The target is an intracellular proteinase inhibitor BsuPI domain-containing protein from Micrococcaceae.

Target sequence: MLSSTDKKNYASGEKPVLTLTVTNAGTVPCVLNVGTSQQEFTVTSGNDRVFSTTDCLAKPSDVNLEIAAGKSETAKFTWDRVRSTPGCSPVNAKPSPGTYVFTAKLGDVESNRSVFDLD

Starting minibinder: PRIVRYRLKNPDSPLTFNQLALFARKQEAGSVKSMNLKRGPDGRLYAEVVFEDDDSVEEVEVDDEEILAA

Co-folded model of the target and the binder:
Amino acid sequence: MLSSTDKKNYASGEKPVLTLTVTNAGTVPCVLNVGTSQQEFTVTSGNDRVFSTTDCLAKPSDVNLEIAAGKSETAKFTWDRVRSTPGCSPVNAKPSPGTYVFTAKLGDVESNRSVFDLD
Amino acid sequence: PRIVRYRLKNPDSPLTFNQLALFARKQEAGSVKSMNLKRGPDGRLYAEVVFEDDDSVEEVEVDDEEILAA
Repeated sequence: MLSSTDKKNYASGEKPVLTLTVTNAGTVPCVLNVGTSQQEFTVTSGNDRVFSTTDCLAKPSDVNLEIAAGKSETAKFTWDRVRSTPGCSPVNAKPSPGTYVFTAKLGDVESNRSVFDLD
Repeated sequence: PRIVRYRLKNPDSPLTFNQLALFARKQEAGSVKSMNLKRGPDGRLYAEVVFEDDDSVEEVEVDDEEILAA
């Protein structure tokens, strides 16, 4: 399971596109639950937990995705460069310029870390 | 069961599975039994929403602009 970003550096106001790629490396089609009940996109900076797609998720859903043998499918999420907190409590601070890490989860599986900079 | 099947007009669409899933979910009310996505042999992404009740099949073709606007 692979995470990526569309750029390594984002200008002021430019929004990162966070991508999760799931590949079936097997020889037969596979089906997995890729819905928001299983999915999390997380942005961190050092020890600072900046954003998670689960923080304001009201109704988790299940989606069964079939991936043919040797094929990949992707999910893209445009991050608005905002902070979030568990339970969707209001947040009035914006992420500062600096270095950030995107990580994706699907169920119990965690992706690689994708490093990017915000101006 | 009632089945609504969405497919993308453009076989070369750059849209991803979560974009189609989000669109399909926004169109549907009622008791959803399952949502199933796959890429067909023609390269098109399909979303199939299965409801608990009724007995019908509906096919809906969607272009990229409709999904992005959702």

All structures and binding outcomes here are computed predictions, not measurements.

## Step 1: positions 21, 37 and 45

In the starting binder, our first reference, Ala21 rests on target Val63, Leu37 on target Val63 and Leu65, and Leu45 grazes target Glu73. Do p.Ala21Val, p.Leu37Trp and p.Leu45Tyr make a poorer predicted binder?

Result: Yes, a far poorer one is predicted. No reliable complex emerges. All three side chains grow, so crowding is plausible.

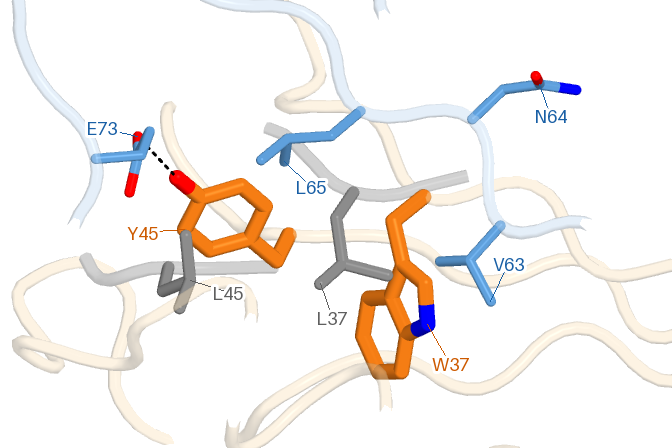
Binder p.Leu37Trp and p.Leu45Tyr (old side chains gray, new orange) beside target Val63, Leu65 and Glu73 (blue). In every panel, a dashed line is a polar contact in that particular model; the description keeps to bonds found in a majority of the models.

## Step 2: positions 37 and 51

Binder Leu37, in strand 2, also forms backbone hydrogen bonds with target Asn64 and Glu66; binder Phe51 has no lasting target contact. Do p.Leu37Val and p.Phe51Ala improve predicted recognition?

Result: Yes, predicted recognition improves, and this becomes the reference. Val37 keeps leucine's contacts, and binder Arg39 now packs against target Glu73. Valine's preference for strands may help, but neither mutation is tested alone.

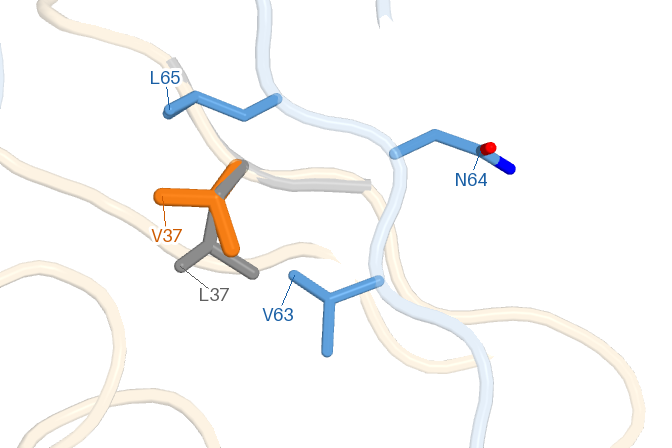
Binder p.Leu37Val beside target Val63, Asn64 and Leu65.

## Step 3: positions 1, 37 and 51

Binder Val37 lies against target Val63 and Leu65, while binder Pro1 and Ala51 lack stable target contacts. How do p.Pro1Met, p.Val37Leu and p.Ala51Phe affect binding?

Result: Predicted binding is greatly impaired. Leu37 keeps the same partners, though binder Arg25 stops resting on target Ser61. This undoes step 2, but the contacts hardly explain so large a drop.

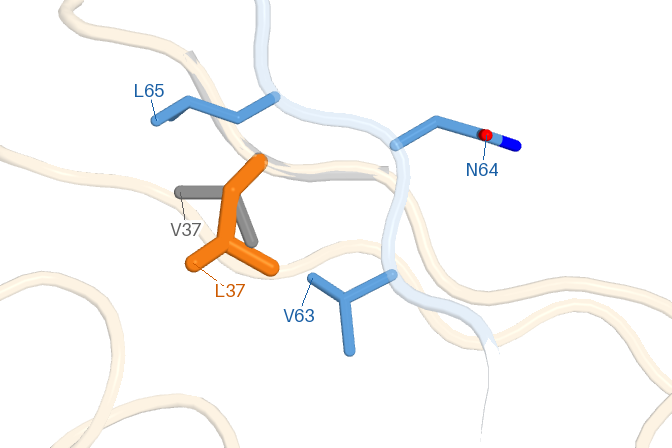
Binder p.Val37Leu beside target Val63, Asn64 and Leu65.

## Step 4: positions 17, 25, 36 and 45

Binder Phe17, in helix 1, nestles among target Val34, Leu65, Glu73, Thr74 and Ala75. Binder Arg25 hydrogen-bonds to the target's Asp62 backbone, while binder Asn36 and Leu45 brush target Asn64 and Glu73, respectively. With p.Phe17Lys, p.Arg25Pro, p.Asn36Gln and p.Leu45Phe, is the binder predicted to be less sticky?

Result: Yes, far less sticky in the prediction, with no dependable placement. Charge in a greasy pocket and proline in a helix are both suspects.

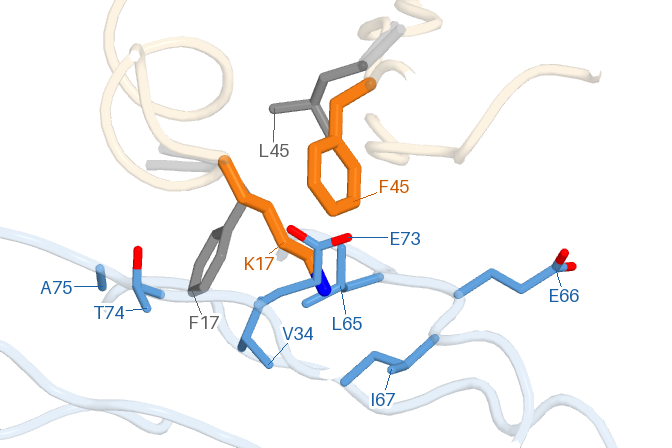
Binder p.Phe17Lys and p.Leu45Phe, overlaid on the reference pose, near target Val34, Leu65 and Glu73.

## Step 5: positions 17, 25 and 38

The binder's Phe17 fills that pocket, its Arg25 reaches target Ser61 and Asp62, and its Lys38 meets target Glu66. Is weaker binding predicted with p.Phe17Ile, p.Arg25Leu and p.Lys38Ala?

Result: Yes, much weaker binding is predicted. The binder shifts: Ile17 loses target Val34, Thr74 and Ala75, Leu25 only skims target Val63, and Ala38 stays on target Glu66. New backbone bonds to target Asp62 and Thr74 apparently cannot replace the aromatic ring and charged side chains.

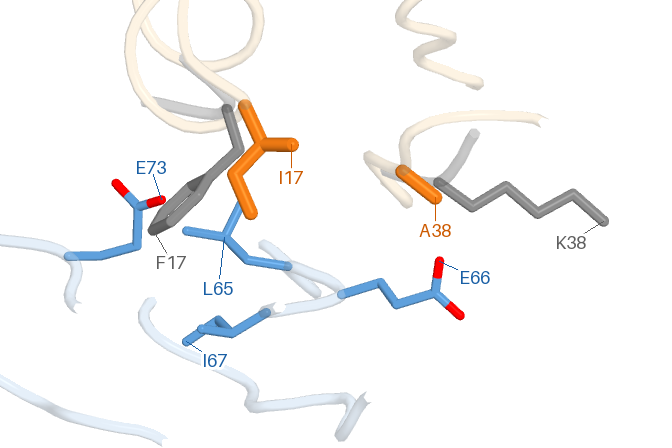
Binder p.Phe17Ile and p.Lys38Ala near target Leu65, Glu66 and Ile67, with the old binder overlaid on the new pose.

## Step 6: positions 16, 17 and 36

Binder Thr16, in a loop, touches target Thr74 and Lys76; binder Phe17 occupies the pocket, and Asn36 grazes target Asn64. Do p.Thr16Pro, p.Phe17Trp and p.Asn36Thr make a poorer predicted binder?

Result: No, a roughly equivalent one is predicted, so the reference stays. Pro16 meets target Ala75 and Lys76, Trp17 additionally reaches target Leu20 and Val22, and Thr36 remains peripheral. The pocket seems to accept a larger ring, without a net gain here.

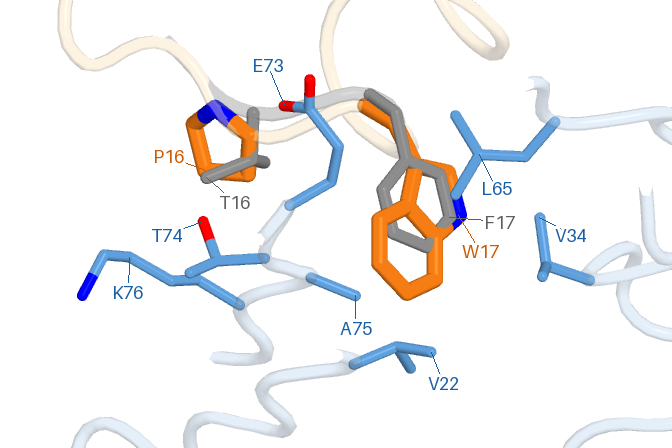
Binder p.Phe17Trp and p.Thr16Pro near target Val22, Val34, Ala75 and Lys76.

## Step 7: positions 21 and 35–37

Binder Ala21, Met35 and Val37 all touch target Val63, the last two also pairing with the target's backbone; binder Asn36 brushes target Asn64. Do p.Ala21Met, p.Met35Phe, p.Asn36Asp and p.Val37Pro improve modelled recognition?

Result: No, predicted recognition worsens sharply, leaving no credible complex. Proline lacks the amide hydrogen needed for strand pairing, a likely cause alongside the added bulk.

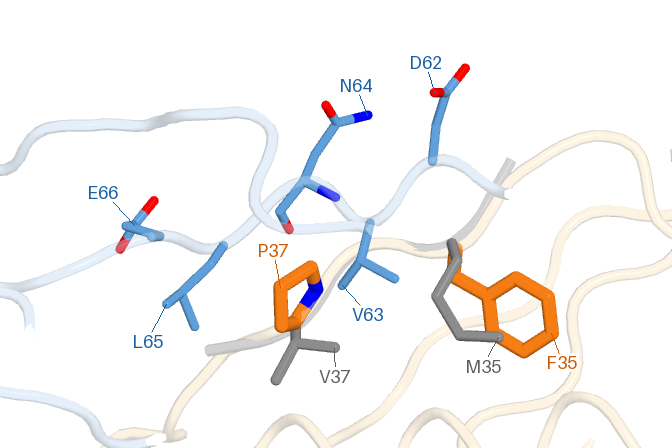
Binder p.Val37Pro and p.Met35Phe, overlaid on the reference pose, along target Asp62 to Glu66.

## Step 8: positions 18, 37 and 51

Binder Asn18 touches target Ala75 and hydrogen-bonds to the target's Lys76 backbone. Binder Val37 covers target Val63 and Leu65; binder Ala51 has no regular partner. What follows from p.Asn18Asp, p.Val37Leu and p.Ala51Phe?

Result: Impaired predicted binding. Asp18 keeps both contacts, but Leu37 loses target Leu65, and packing on target Ser61 and Glu66 disappears. Undoing step 2 may again be responsible.

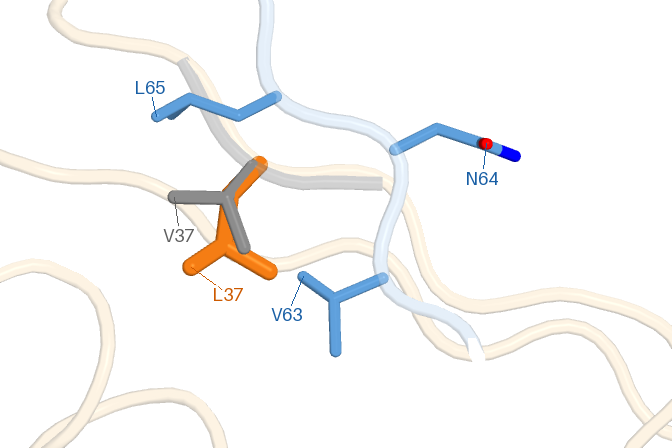
Binder p.Val37Leu near target Val63, Asn64 and Leu65.

## Step 9: positions 18, 37 and 38

Binder Asn18 holds target Ala75 and Lys76, while binder Val37 and Lys38 line target Val63 to Glu66. Are p.Asn18Glu, p.Val37Trp and p.Lys38Asn expected to make the binder less sticky?

Result: Yes, it is predicted to be far less sticky, and its placement is uncertain. As in step 1, tryptophan may be too large for position 37.

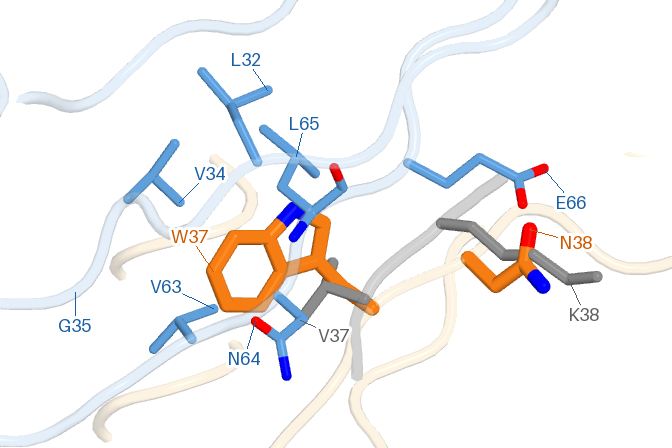
Binder p.Val37Trp and p.Lys38Asn, overlaid on the reference pose, near target Val63, Leu65 and Glu66.

## Step 10: positions 16–18

Binder Thr16, Phe17 and Asn18 together cover target Thr74 to Lys76 and the pocket. Is weaker binding expected from p.Thr16Ile, p.Phe17Asn and p.Asn18Met?

Result: Yes, far weaker binding is predicted, with no trustworthy arrangement. Small, polar asparagine probably cannot fill the pocket, and methionine lacks asparagine's hydrogen-bonding amide.

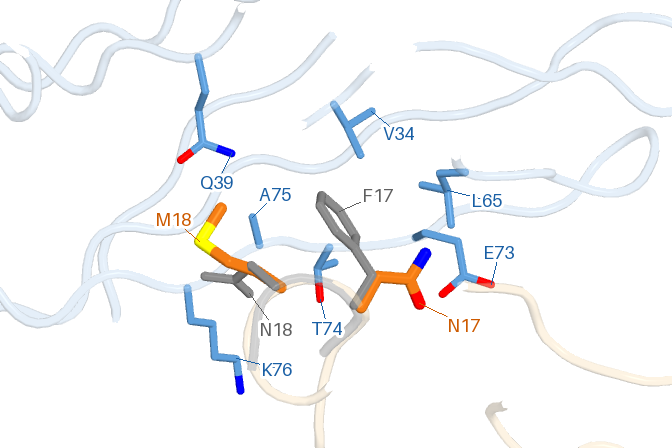
Binder p.Phe17Asn and p.Asn18Met, overlaid on the reference pose, near target Val34, Ala75 and Lys76.

## Step 11: positions 16, 17, 25 and 36

Binder Arg25 contacts target Ser61 and Asp62. Does p.Arg25Gln, combined with step 6's p.Thr16Pro, p.Phe17Trp and p.Asn36Thr around the pocket and target Asn64, make a poorer predicted binder?

Result: Yes, a poorer one is predicted. Pro16 and Trp17 sit much as in step 6, and Thr36 meets target Asn64, but Gln25 only grazes target Ser61. Since step 6 is neutral, p.Arg25Gln accounts for the decline, probably by losing the hydrogen bond to target Asp62.

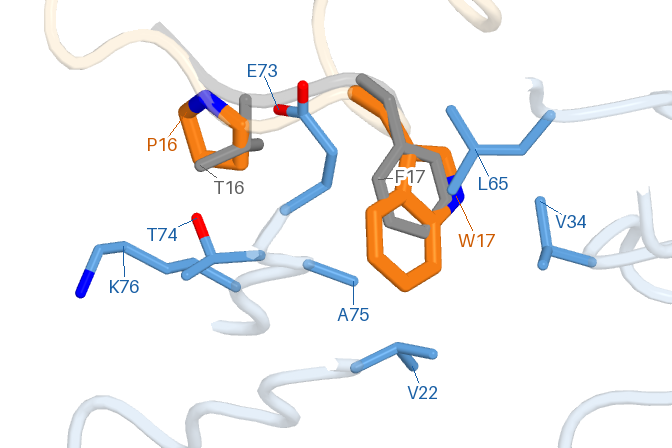
Binder p.Phe17Trp and p.Thr16Pro near target Val22, Leu65 and Lys76.

## Step 12: positions 37, 38 and 45

The binder's Val37 covers target Val63 and Leu65, its Lys38 meets target Glu66, and its Leu45 skims target Glu73. Do p.Val37Arg, p.Lys38His and p.Leu45Asn improve computed recognition?

Result: No, predicted recognition is much worse, with no convincing complex. Burying arginine's charge against nonpolar side chains is one likely cost.

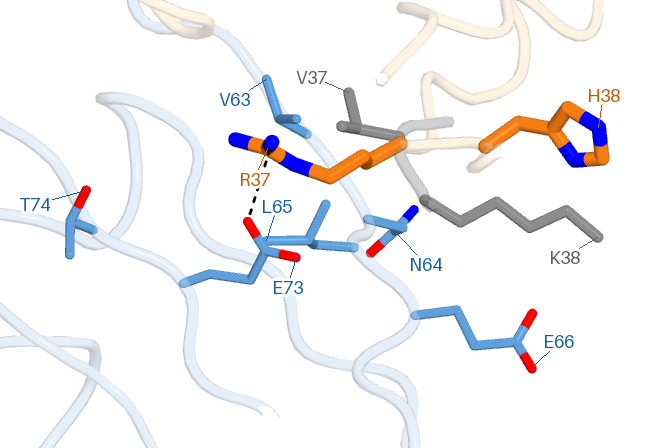
Binder p.Val37Arg and p.Lys38His, overlaid on the reference pose, near target Val63, Leu65 and Glu66.

## Step 13: positions 17, 35 and 37

Binder Phe17 sits in the pocket, while Met35 and Val37 share target Val63. How does binding fare with p.Phe17Trp, p.Met35Ser and p.Val37Ala?

Result: Predicted binding is severely impaired. Trp17 stays in the pocket, Ser35 still touches target Val63, and strand pairing survives. However, Ala37 loses target Val63 and Leu65, and binder Arg25 releases target Asp62. Since step 6 tolerates tryptophan, the shortened strand side chains are the likelier cause.

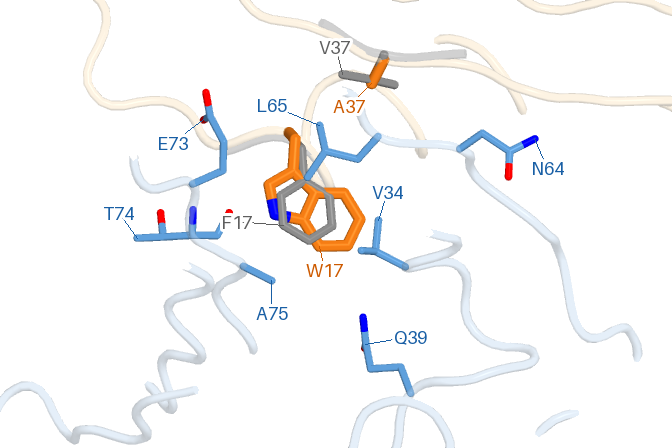
Binder p.Phe17Trp and p.Val37Ala near target Val34, Asn64 and Leu65.

## Step 14: positions 17, 18, 21 and 38

Binder Phe17, Asn18, Ala21 and Lys38 touch the target's pocket, Ala75, Val63 and Glu66, respectively. With p.Phe17Tyr, p.Asn18Ser, p.Ala21Pro and p.Lys38Glu, does modelled stickiness fall?

Result: Yes, predicted stickiness falls steeply, and no clear binding mode remains. Proline may disturb helix 1, and glutamate may repel target Glu66, so tyrosine cannot be judged separately.

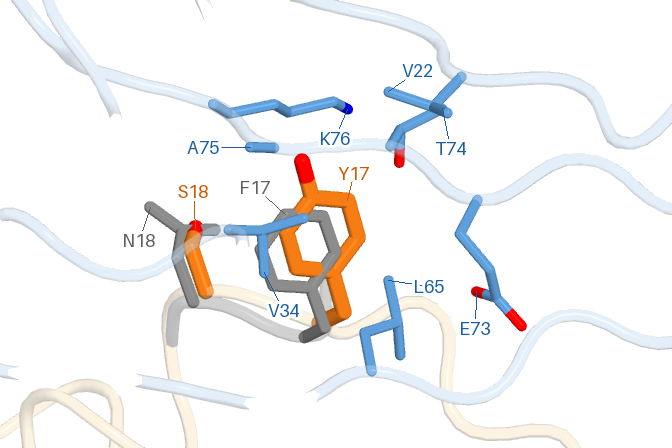
Binder p.Phe17Tyr and p.Asn18Ser near target Val34, Ala75 and Lys76.

## Step 15: positions 16, 17, 36 and 45

Binder Leu45, in strand 3, only brushes target Glu73. Is weaker binding predicted for p.Leu45Met together with step 6's p.Thr16Pro, p.Phe17Trp and p.Asn36Thr?

Result: No, better binding is predicted, and all four mutations enter the reference. Pro16 meets target Ala75 and Lys76, Trp17 fills the pocket, and Thr36 touches target Asn64. Binder Lys38 gains a salt bridge to target Glu66, although binder Arg25 and Arg39 lose some packing. Comparison with step 6 credits p.Leu45Met in this background; methionine still scarcely reaches the target, so its effect is probably indirect.

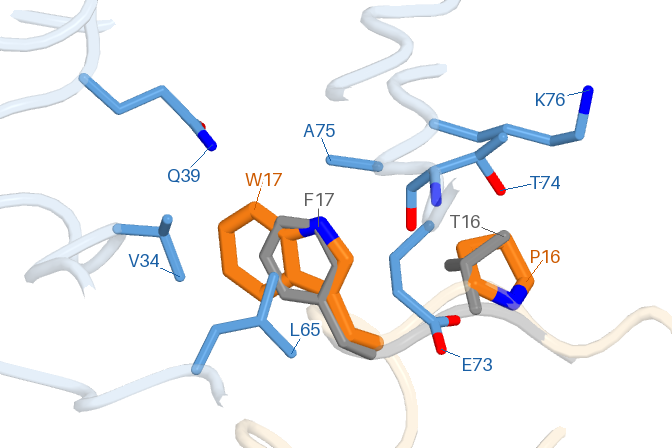
Binder p.Phe17Trp and p.Thr16Pro near target Val34, Leu65 and Lys76.

## Step 16: positions 14, 37 and 67

Binder Val37 rests on target Val63 and Leu65; binder Pro14 and Ile67 lack lasting target contacts. Do p.Pro14Ser, p.Val37Ile and p.Ile67Val improve modelled recognition?

Result: Yes, predicted recognition improves, giving a new reference. Ile37 keeps valine's partners, Ser14 grazes target Thr74, and Val67 remains unengaged. Binder Ala21 and Thr36 lose packing, and Lys38 its salt bridge, so contacts do not explain the gain. Isoleucine may combine strand preference with fuller packing, but it is not tested alone.

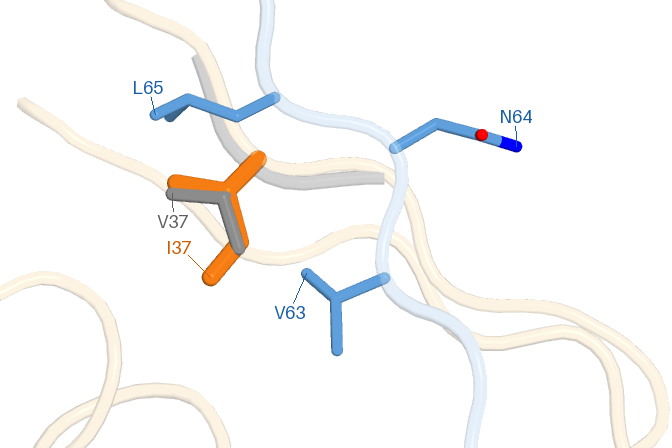
Binder p.Val37Ile beside target Val63, Asn64 and Leu65.

## Step 17: positions 37 and 39

Binder Ile37 covers target Val63 and Leu65, and binder Arg39 forms a salt bridge with target Glu73. What is the outcome of p.Ile37Asp and p.Arg39Tyr?

Result: Greatly impaired predicted binding, without a reliable complex. Aspartate brings charge to a nonpolar patch and tyrosine cannot form the salt bridge; either could be costly.

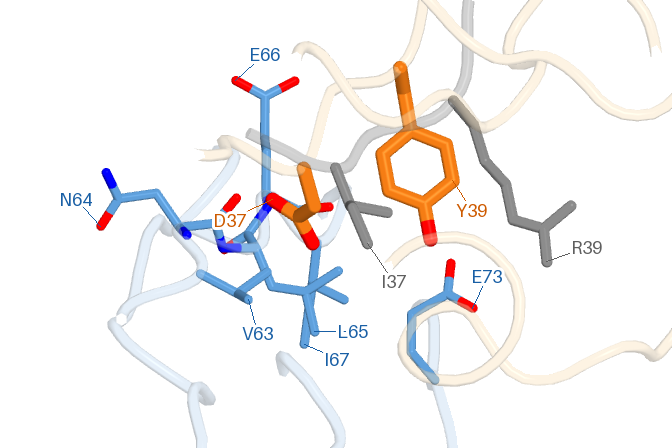
Binder p.Ile37Asp and p.Arg39Tyr, overlaid on the reference pose, near target Val63, Leu65 and Glu73.

## Step 18: positions 16, 18 and 36

Binder Pro16 and Asn18 contact target Ala75 and Lys76, while binder Thr36 skims target Asn64. Are p.Pro16His, p.Asn18Trp and p.Thr36Ala predicted to leave the binder less sticky?

Result: Yes, far less sticky as modelled, with no settled placement. Two bulky rings may crowd the target strand and cost Asn18's hydrogen bond.

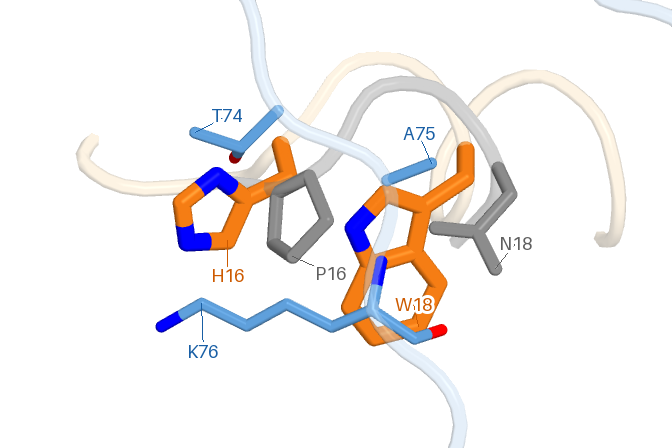
Binder p.Asn18Trp and p.Pro16His beside target Thr74, Ala75 and Lys76.

## Step 19: positions 16 and 21

Binder Pro16 lies against target Ala75 and Lys76, and binder Ala21 just reaches target Val63. Is weaker binding expected from p.Pro16Arg and p.Ala21Leu?

Result: Yes, much weaker binding is predicted, and no dependable complex appears. Arginine may repel target Lys76, while leucine may not fit where alanine does.

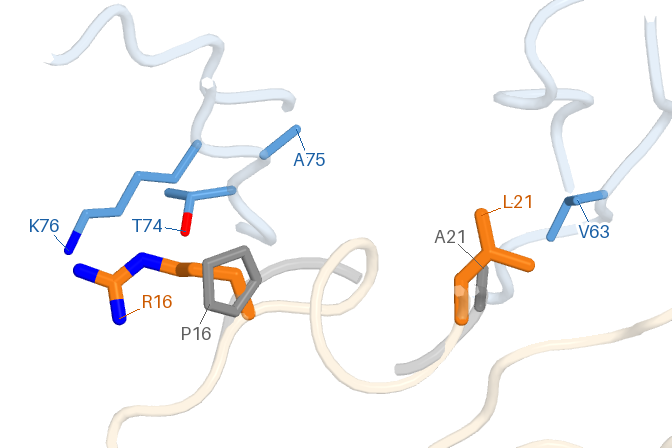
Binder p.Pro16Arg and p.Ala21Leu near target Val63, Ala75 and Lys76.

## What the predictions favor

The best design comes from step 16 and is predicted to bind far better than the start, with a confidently modelled interface. It carries p.Pro14Ser, p.Thr16Pro, p.Phe17Trp, p.Asn36Thr, p.Leu37Ile, p.Leu45Met, p.Phe51Ala and p.Ile67Val.

Final sequence: PRIVRYRLKNPDSSLPWNQLALFARKQEAGSVKSMTIKRGPDGRMYAEVVAEDDDSVEEVEVDDEEVLAA

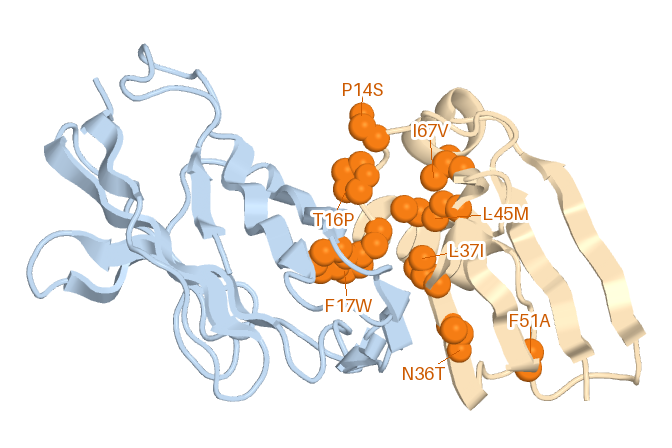
The final complex, with the target pale blue, the binder pale orange and side chains changed from the start as orange spheres.

The predictions favor two nonpolar anchors on the binder. One is phenylalanine or tryptophan at 17, in the pocket around target Val34, Leu65 and Ala75. The other is isoleucine or valine at 37, over target Val63 and Leu65, where the backbone of binder residues 35 and 37 pairs with target Asn64 and Glu66.

Around these, they favor binder Asn18 and Arg25 bonding to the backbone of target Lys76 and Asp62, and positive binder Lys38 and Arg39 facing target Glu66 and Glu73. Binder Pro16 is accommodated, and Met45 helps in the background tested.

They disfavor charge, tryptophan or alanine at binder position 37, nonaromatic residues at 17, anything larger than alanine at 21, and proline within helix 1 or the pairing strand. These warnings are inferences, since each comes from mutations made in combination.